# Shaping an antibody interface against Cox17

The target is Cox17, a copper chaperone for cytochrome c oxidase, here from a fungus of the leotiomyceta. The site is a mostly helical surface with an adjoining loop, where charged side chains lie beside hydrophobic patches.

Target sequence: MSWLFGSSSDKAAPAPAEPQTKPAQTDKPKPCCVCKDEKTARDDCMLFSKSDDPAKECQSMIDQYKTCMAGFGFKV

Starting antibody Fv: VH: QITLKESGPTLVKPTQTLTLTCTVSGFSLTSYYVHWIRQPPGKALEWLGVILVLGDADYNAAFMSRLTITKDNSKNQVVLTMNNMDPVDTATYYCARLSGSGGELLYWGQGTLVTVSS VL: DIQMTQSPSSLSASVGDRVTITCKASQDIYNYLAWYQQKPGKAPKLLIYDATSLQTGVPDRFSGSGYGTDFTFTISSLQPEDIATYFCQQFYRLRMTFGQGTKLEIK

All structures and outcomes here are computed predictions, and none has been measured in an experiment. Binder residues are marked heavy or light, unmarked residues belong to Cox17, and numbering runs sequentially along each chain. Each candidate is made from the template, the best design so far.

## Candidate 1: light R93S

Is light R93S likely to gain or lose affinity for Cox17?

Prediction: It is likely to lose affinity, so the template stays. Arginine and serine at this CDR-L3 position both only graze L47. The positive charge may matter, but these contacts do not explain the decline.

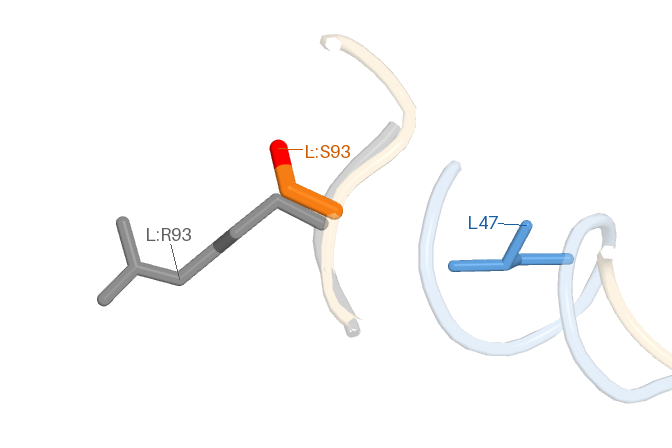
Light R93S near L47, with the old binder laid onto the new pose, the old side chain gray, the new one orange and the target blue. Throughout, dashed lines are the polar contacts of just the one model drawn; the text follows the consensus of the predictions, so the two can differ.

## Candidate 2: light F91A

Does light F91A improve binding?

Prediction: Yes, modelled binding improves, and this becomes the template. This CDR-L3 residue has only marginal contact with L47 and F48 before and after. Removing the ring may relieve crowding, though no new contact accounts for the gain.

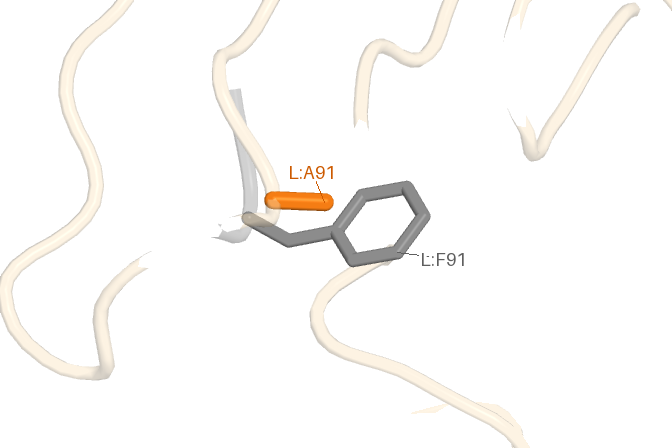
Light F91A, with no target residue near enough to be drawn.

## Candidate 3: light Y92A

Can light Y92A out-bind the template?

Prediction: No, a tie is expected, and the tyrosine stays. Either side chain merely brushes L47 and F48 from CDR-L3, suggesting that the ring contributes little in this template.

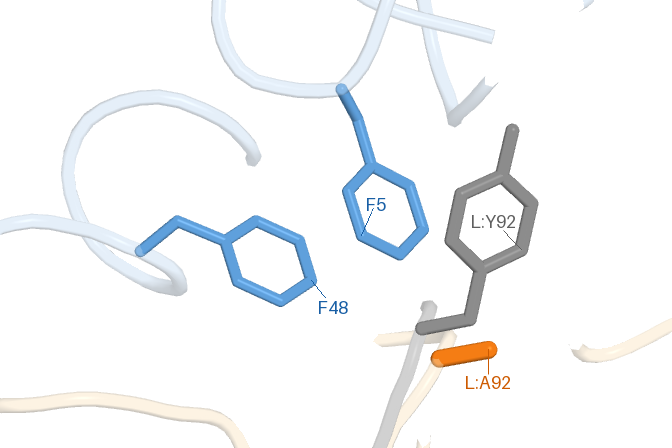
Light Y92A with target F5 and F48.

## Candidate 4: heavy G103L

Would dropping heavy G103L from the panel mean missing a better binder?

Prediction: No, drop it; predicted binding falls sharply. The CDR-H3 glycine lies just within reach of L47, and with leucine the complex cannot be placed reliably. A bulky side chain probably does not fit here.

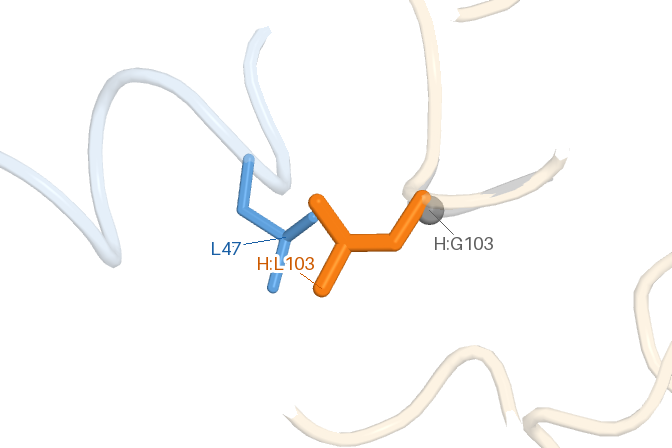
Heavy G103L near L47, laid onto the template's pose.

## Candidate 5: heavy Y32L

Could heavy Y32L weaken the interaction?

Prediction: Yes, it likely does, and it is set aside. The CDR-H1 tyrosine rests against P54 and hydrogen-bonds to the D52 backbone. Leucine keeps the packing but has no hydroxyl to make that bond, a loss apparently not offset by new packing between heavy S101 and K50.

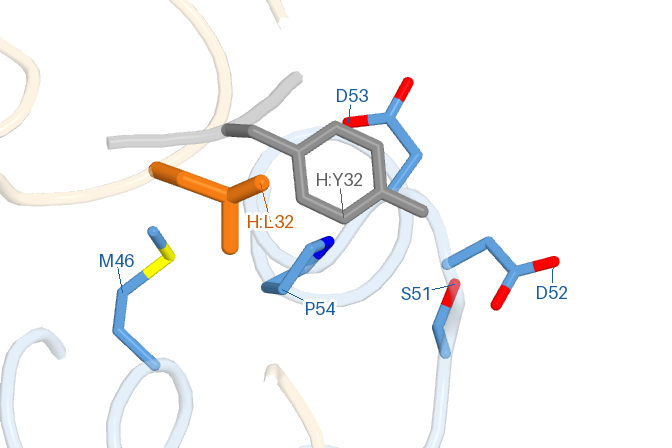
Heavy Y32L with M46 and target residues S51 to P54.

## Candidate 6: heavy G102S/light R95P

Is heavy G102S/light R95P likely to raise or lower affinity?

Prediction: It is likely to lower it greatly, and neither mutation is kept. In the template, heavy G102 in CDR-H3 skims L47, while light R95 in CDR-L3 makes no lasting target contact. The candidate has no dependable bound arrangement. Losing glycine or adding proline could each distort a loop, and their effects cannot be separated.

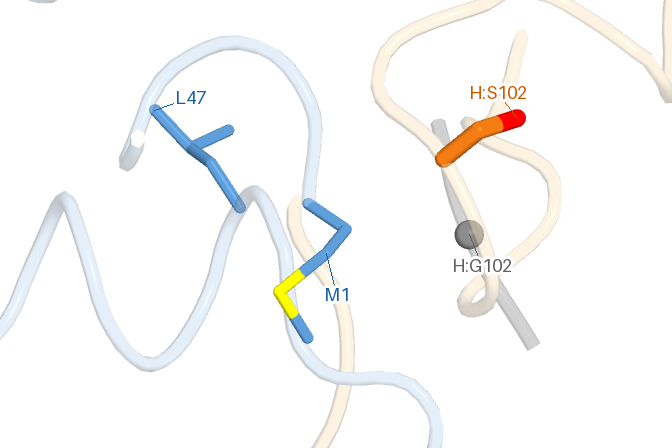
Heavy G102S with target M1 and L47.

## Candidate 7: heavy Y59M

Does heavy Y59M strengthen binding?

Prediction: No, it is modelled as roughly neutral, leaving the template unchanged. Neither side chain at this CDR-H2 position engages Cox17 consistently, which fits the result.

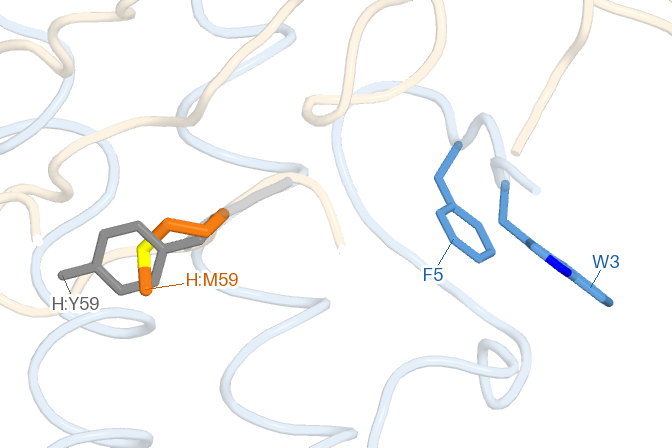
Heavy Y59M with target W3 and F5.

## Candidate 8: heavy L52A

Can heavy L52A bind more tightly than the template?

Prediction: Yes, it is expected to, and it is carried forward. The CDR-H2 leucine lies against R42, which alanine hardly reaches. Elsewhere, light D50 gains a salt bridge with K50 and light Y92 settles against F48. The smaller residue may let the whole antibody sit better.

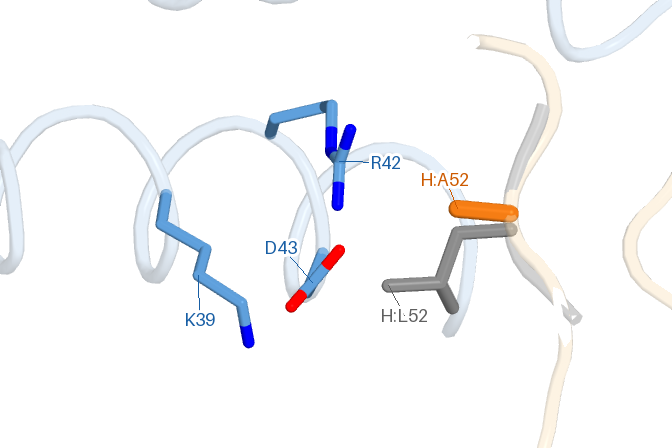
Heavy L52A with K39, R42 and D43.

## Candidate 9: heavy Y33D/light R93M

Would skipping heavy Y33D/light R93M mean overlooking a better binder?

Prediction: No, skip it; computed binding is far worse. Heavy Y33 in CDR-H1 hydrogen-bonds to R42 and D43 and leans on M46, and in this template light R93 forms a salt bridge with D44. Methionine cannot supply that charge, and aspartate lacks the ring's reach. No reliable complex emerges, and this pair alone cannot show which change is responsible.

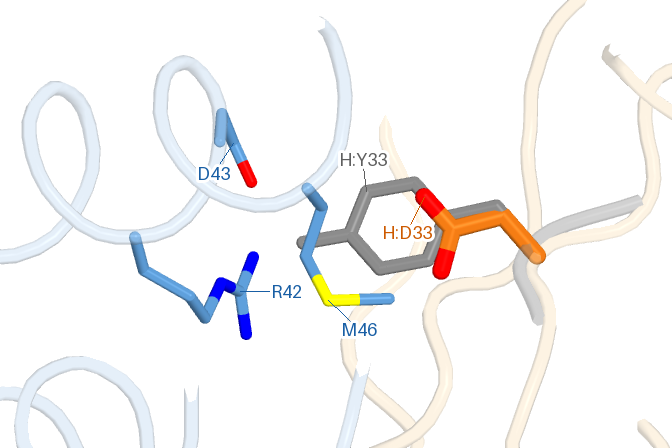
Heavy Y33D with R42, D43 and M46, laid onto the template's pose.

## Candidate 10: heavy A57Y/S101W

Could heavy A57Y/S101W loosen the interaction?

Prediction: Yes, weaker binding is expected, so the template holds. Heavy Y57 in CDR-H2 adds only a glancing contact with K39, and heavy W101 in CDR-H3 keeps serine's backbone hydrogen bond to K50. Two salt bridges disappear, heavy D58 with K39 and light D50 with K50. Their loss may outweigh the relief of parting heavy D58 from the like-charged D43.

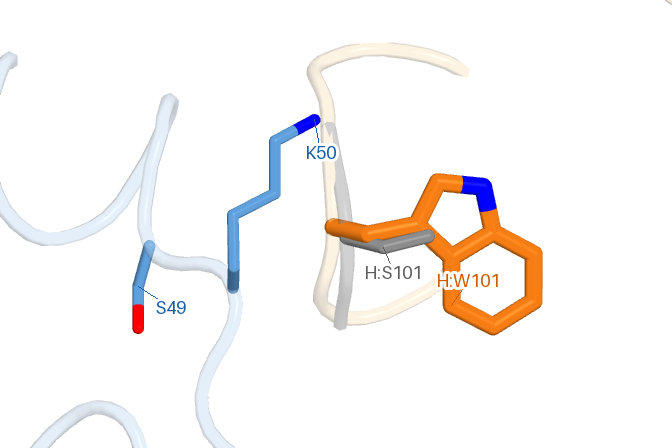
Heavy S101W with S49 and K50.

## Candidate 11: heavy L54Y/G103M

Should heavy L54Y/G103M gain or lose affinity?

Prediction: A large loss is likely, and the pair is discarded. Heavy L54 in CDR-H2 nestles among I62, Y65, K66 and V76, while heavy G103 grazes L47. With both enlarged, the binding geometry is uncertain. Methionine may crowd the interface as leucine seemed to in candidate 4, though tyrosine could also contribute.

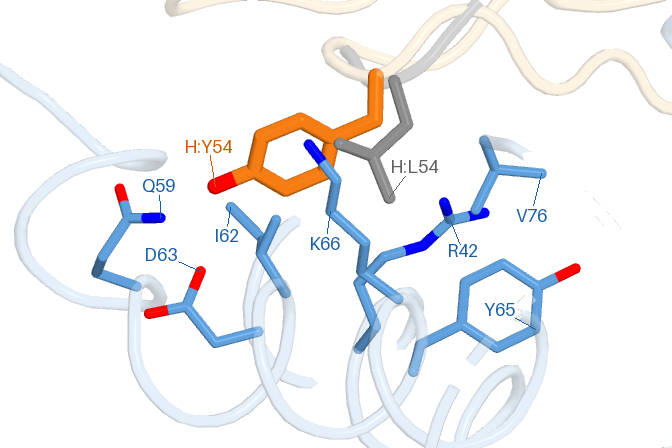
Heavy L54Y laid onto the template's pose, with target residues including I62, Y65, K66 and V76.

## Candidate 12: heavy Y33D

Does heavy Y33D alone improve binding?

Prediction: No, predicted binding is about level, and tyrosine is retained. Aspartate gives up the hydrogen bonds to R42 and D43 and scarcely meets M46. Contacts from heavy L54 to Y65, light D50 to K50 and light Y92 to F48 also go. Heavy S31 gains a backbone hydrogen bond with A55 and heavy V53 packs against A55, perhaps compensating. The drop in candidate 9 therefore points to light R93M, alone or in combination.

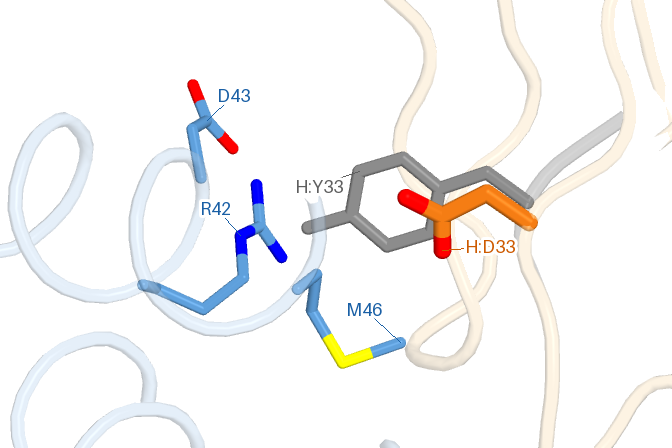
Heavy Y33D with R42, D43 and M46.

## Candidate 13: heavy L98V

Can heavy L98V beat the template?

Prediction: No, they are modelled as about equal, so leucine stays. Shortening this CDR-H3 side chain removes its packing against L47, a contact that seems dispensable.

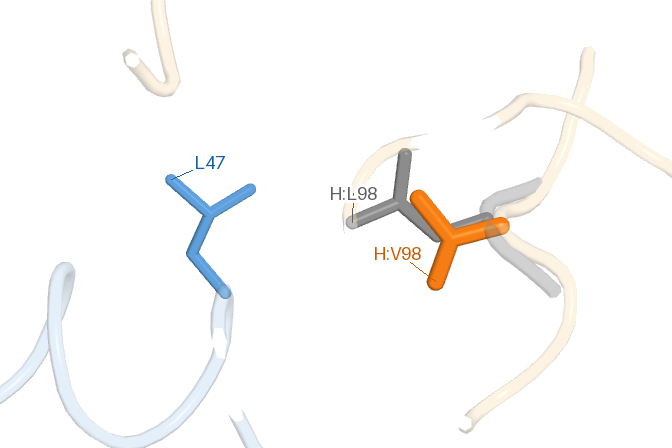
Heavy L98V with L47.

## Candidate 14: heavy S99G/light Y32H

Would leaving out heavy S99G/light Y32H mean missing a better binder?

Prediction: Yes, it is predicted to bind better and becomes the template. Heavy position 99 in CDR-H3 has no stable target contact either way, and histidine in CDR-L1 meets F48 as tyrosine does. Heavy S31 gains its backbone bond with A55, while the salt bridge from light D50 to K50 is lost. Glycine may let the loop relax, but neither mutation can be credited alone.

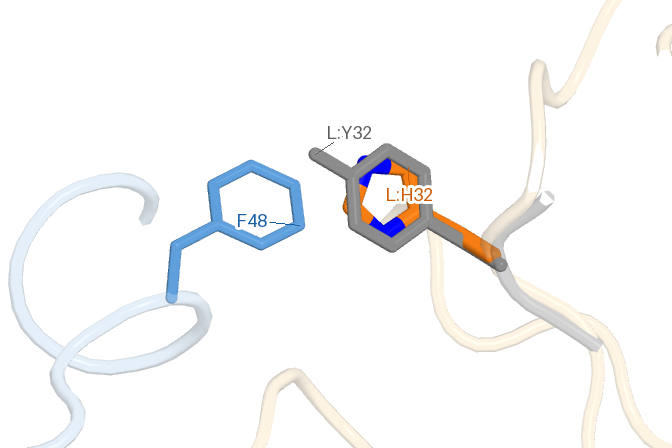
Light Y32H with F48.

## Candidate 15: heavy Y32H/G103A

Could heavy Y32H/G103A weaken binding?

Prediction: Unlikely; it should stay similar, and the template stands. Histidine keeps the P54 packing but loses the bond to D52. Alanine packs against L47 in place of glycine's backbone hydrogen bond, and light D50 pairs with K50 again. Gains and losses may cancel, and a methyl group appears to fit at heavy 103.

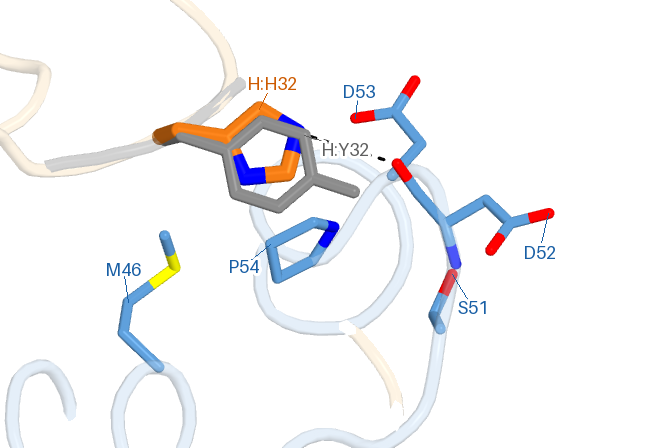
Heavy Y32H with M46 and target residues S51 to P54.

## Candidate 16: heavy Y33W/light Y92W

Is affinity likely to rise or fall with heavy Y33W/light Y92W?

Prediction: It is likely to fall, and both tyrosines stay. Heavy W33 covers R42, D43 and M46 without tyrosine's hydrogen bonds, while light W92 still meets F48. Heavy V53 shifts from I62 to A55, and light D50 bridges to K50. Since aspartate loses the same bonds at no clear cost, added bulk at either position is a plausible cause.

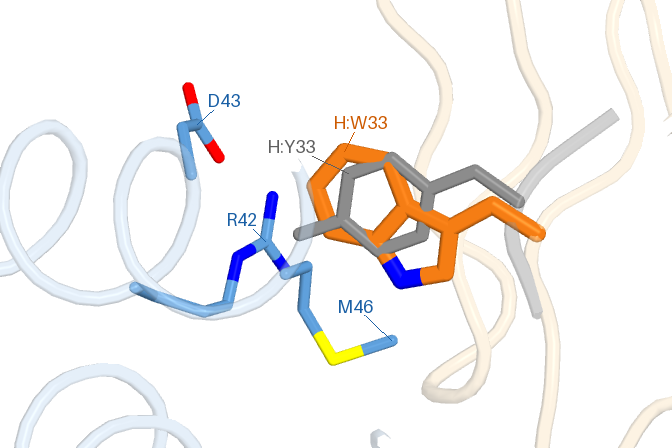
Heavy Y33W with R42, D43 and M46.

## Candidate 17: heavy S31L/Y33G

Does heavy S31L/Y33G improve binding?

Prediction: No, modelled binding is much worse, and the pair is rejected. Both CDR-H1 positions disengage: heavy 31 from D53 and A55, and heavy 33 from R42, D43 and M46. Heavy Y32 also releases D52 and P54, and heavy V53 leaves I62. New bonds from heavy D56 and the heavy A57 backbone to K39 seem unable to replace the loop's hold.

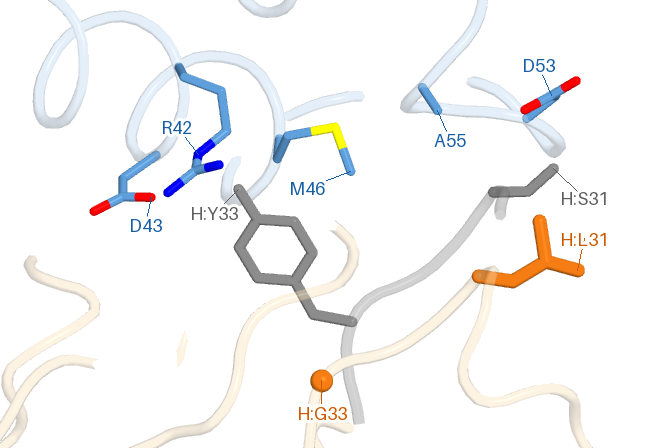
Heavy S31L/Y33G with R42, D43, M46, D53 and A55.

## Candidate 18: heavy L54F/light R93G

Can heavy L54F/light R93G out-bind the template?

Prediction: No, it is expected to fall far short and is not adopted. Phenylalanine keeps K66 and V76 but trades I62 for Y65, and heavy V53 picks up A55. Glycine at light 93 still brushes L47 but loses arginine's faint contact with D44. The result fits the earlier replacements of light R93, although the larger ring may share responsibility.

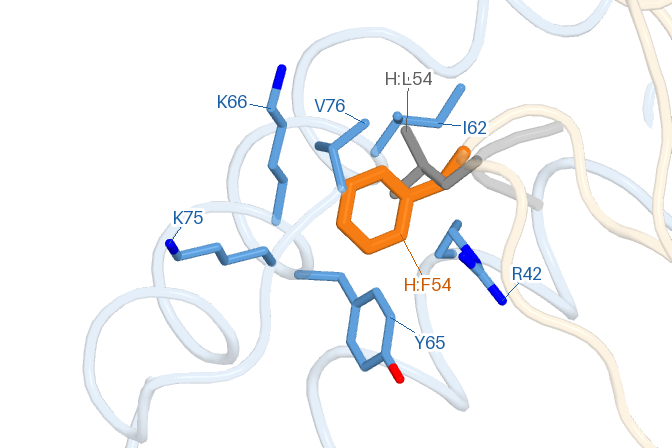
Heavy L54F with target residues including I62, Y65, K66 and V76.

## The resulting design

Candidate 14 is the overall best, carrying heavy L52A/S99G and light Y32H/F91A. It is predicted to bind far better than the start, and its interface is modelled with confidence.

Final sequence: VH: QITLKESGPTLVKPTQTLTLTCTVSGFSLTSYYVHWIRQPPGKALEWLGVIAVLGDADYNAAFMSRLTITKDNSKNQVVLTMNNMDPVDTATYYCARLGGSGGELLYWGQGTLVTVSS VL: DIQMTQSPSSLSASVGDRVTITCKASQDIYNHLAWYQQKPGKAPKLLIYDATSLQTGVPDRFSGSGYGTDFTFTISSLQPEDIATYFCQQAYRLRMTFGQGTKLEIK

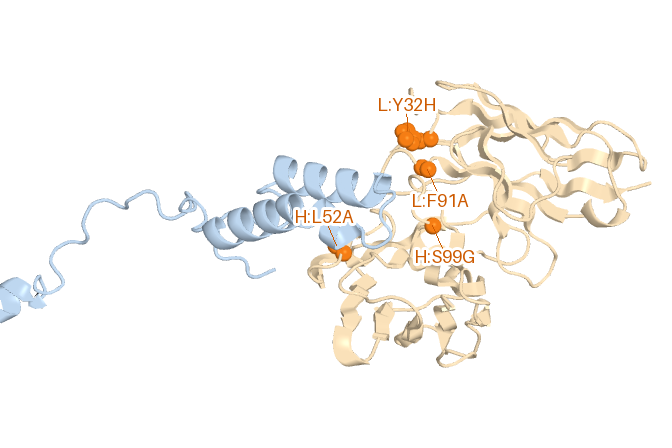
The whole final complex, with Cox17 pale blue, the binder pale orange and side chains that differ from the start as orange spheres.

## What Cox17 wants from a binder

The predictions favor a CDR-H1 that combines hydrogen bonding with packing. Small, polar heavy S31 bonds to D53 and A55, heavy Y32 reaches the D52 backbone while resting on P54, and heavy Y33 spans R42, D43 and M46, although aspartate is tolerated there. In CDR-H2, aliphatic heavy V53 and L54 cover the patch around I62, and acidic heavy D56 and D58 pair with R42 and K39.

The hydrophobic L47 is met by heavy L98 and the backbone of heavy G103, and F48 by the rings of light H32 and Y92, while light L94 lies against D43. The predictions also favor alanine at heavy 52 and light 91, arginine at light 93 near D44, and heavy G99 together with light H32.

They argue against large side chains at heavy 103, leucine at heavy 32, replacing light R93, and stripping the contacts of heavy 31 and 33 together. Aromatic residues at heavy 54, the double tryptophan at heavy 33 and light 92, heavy A57Y/S101W and heavy G102S/light R95P also fare poorly, though only paired mutations support those cautions. Overall, predicted affinity benefits more from selective trimming than from added bulk.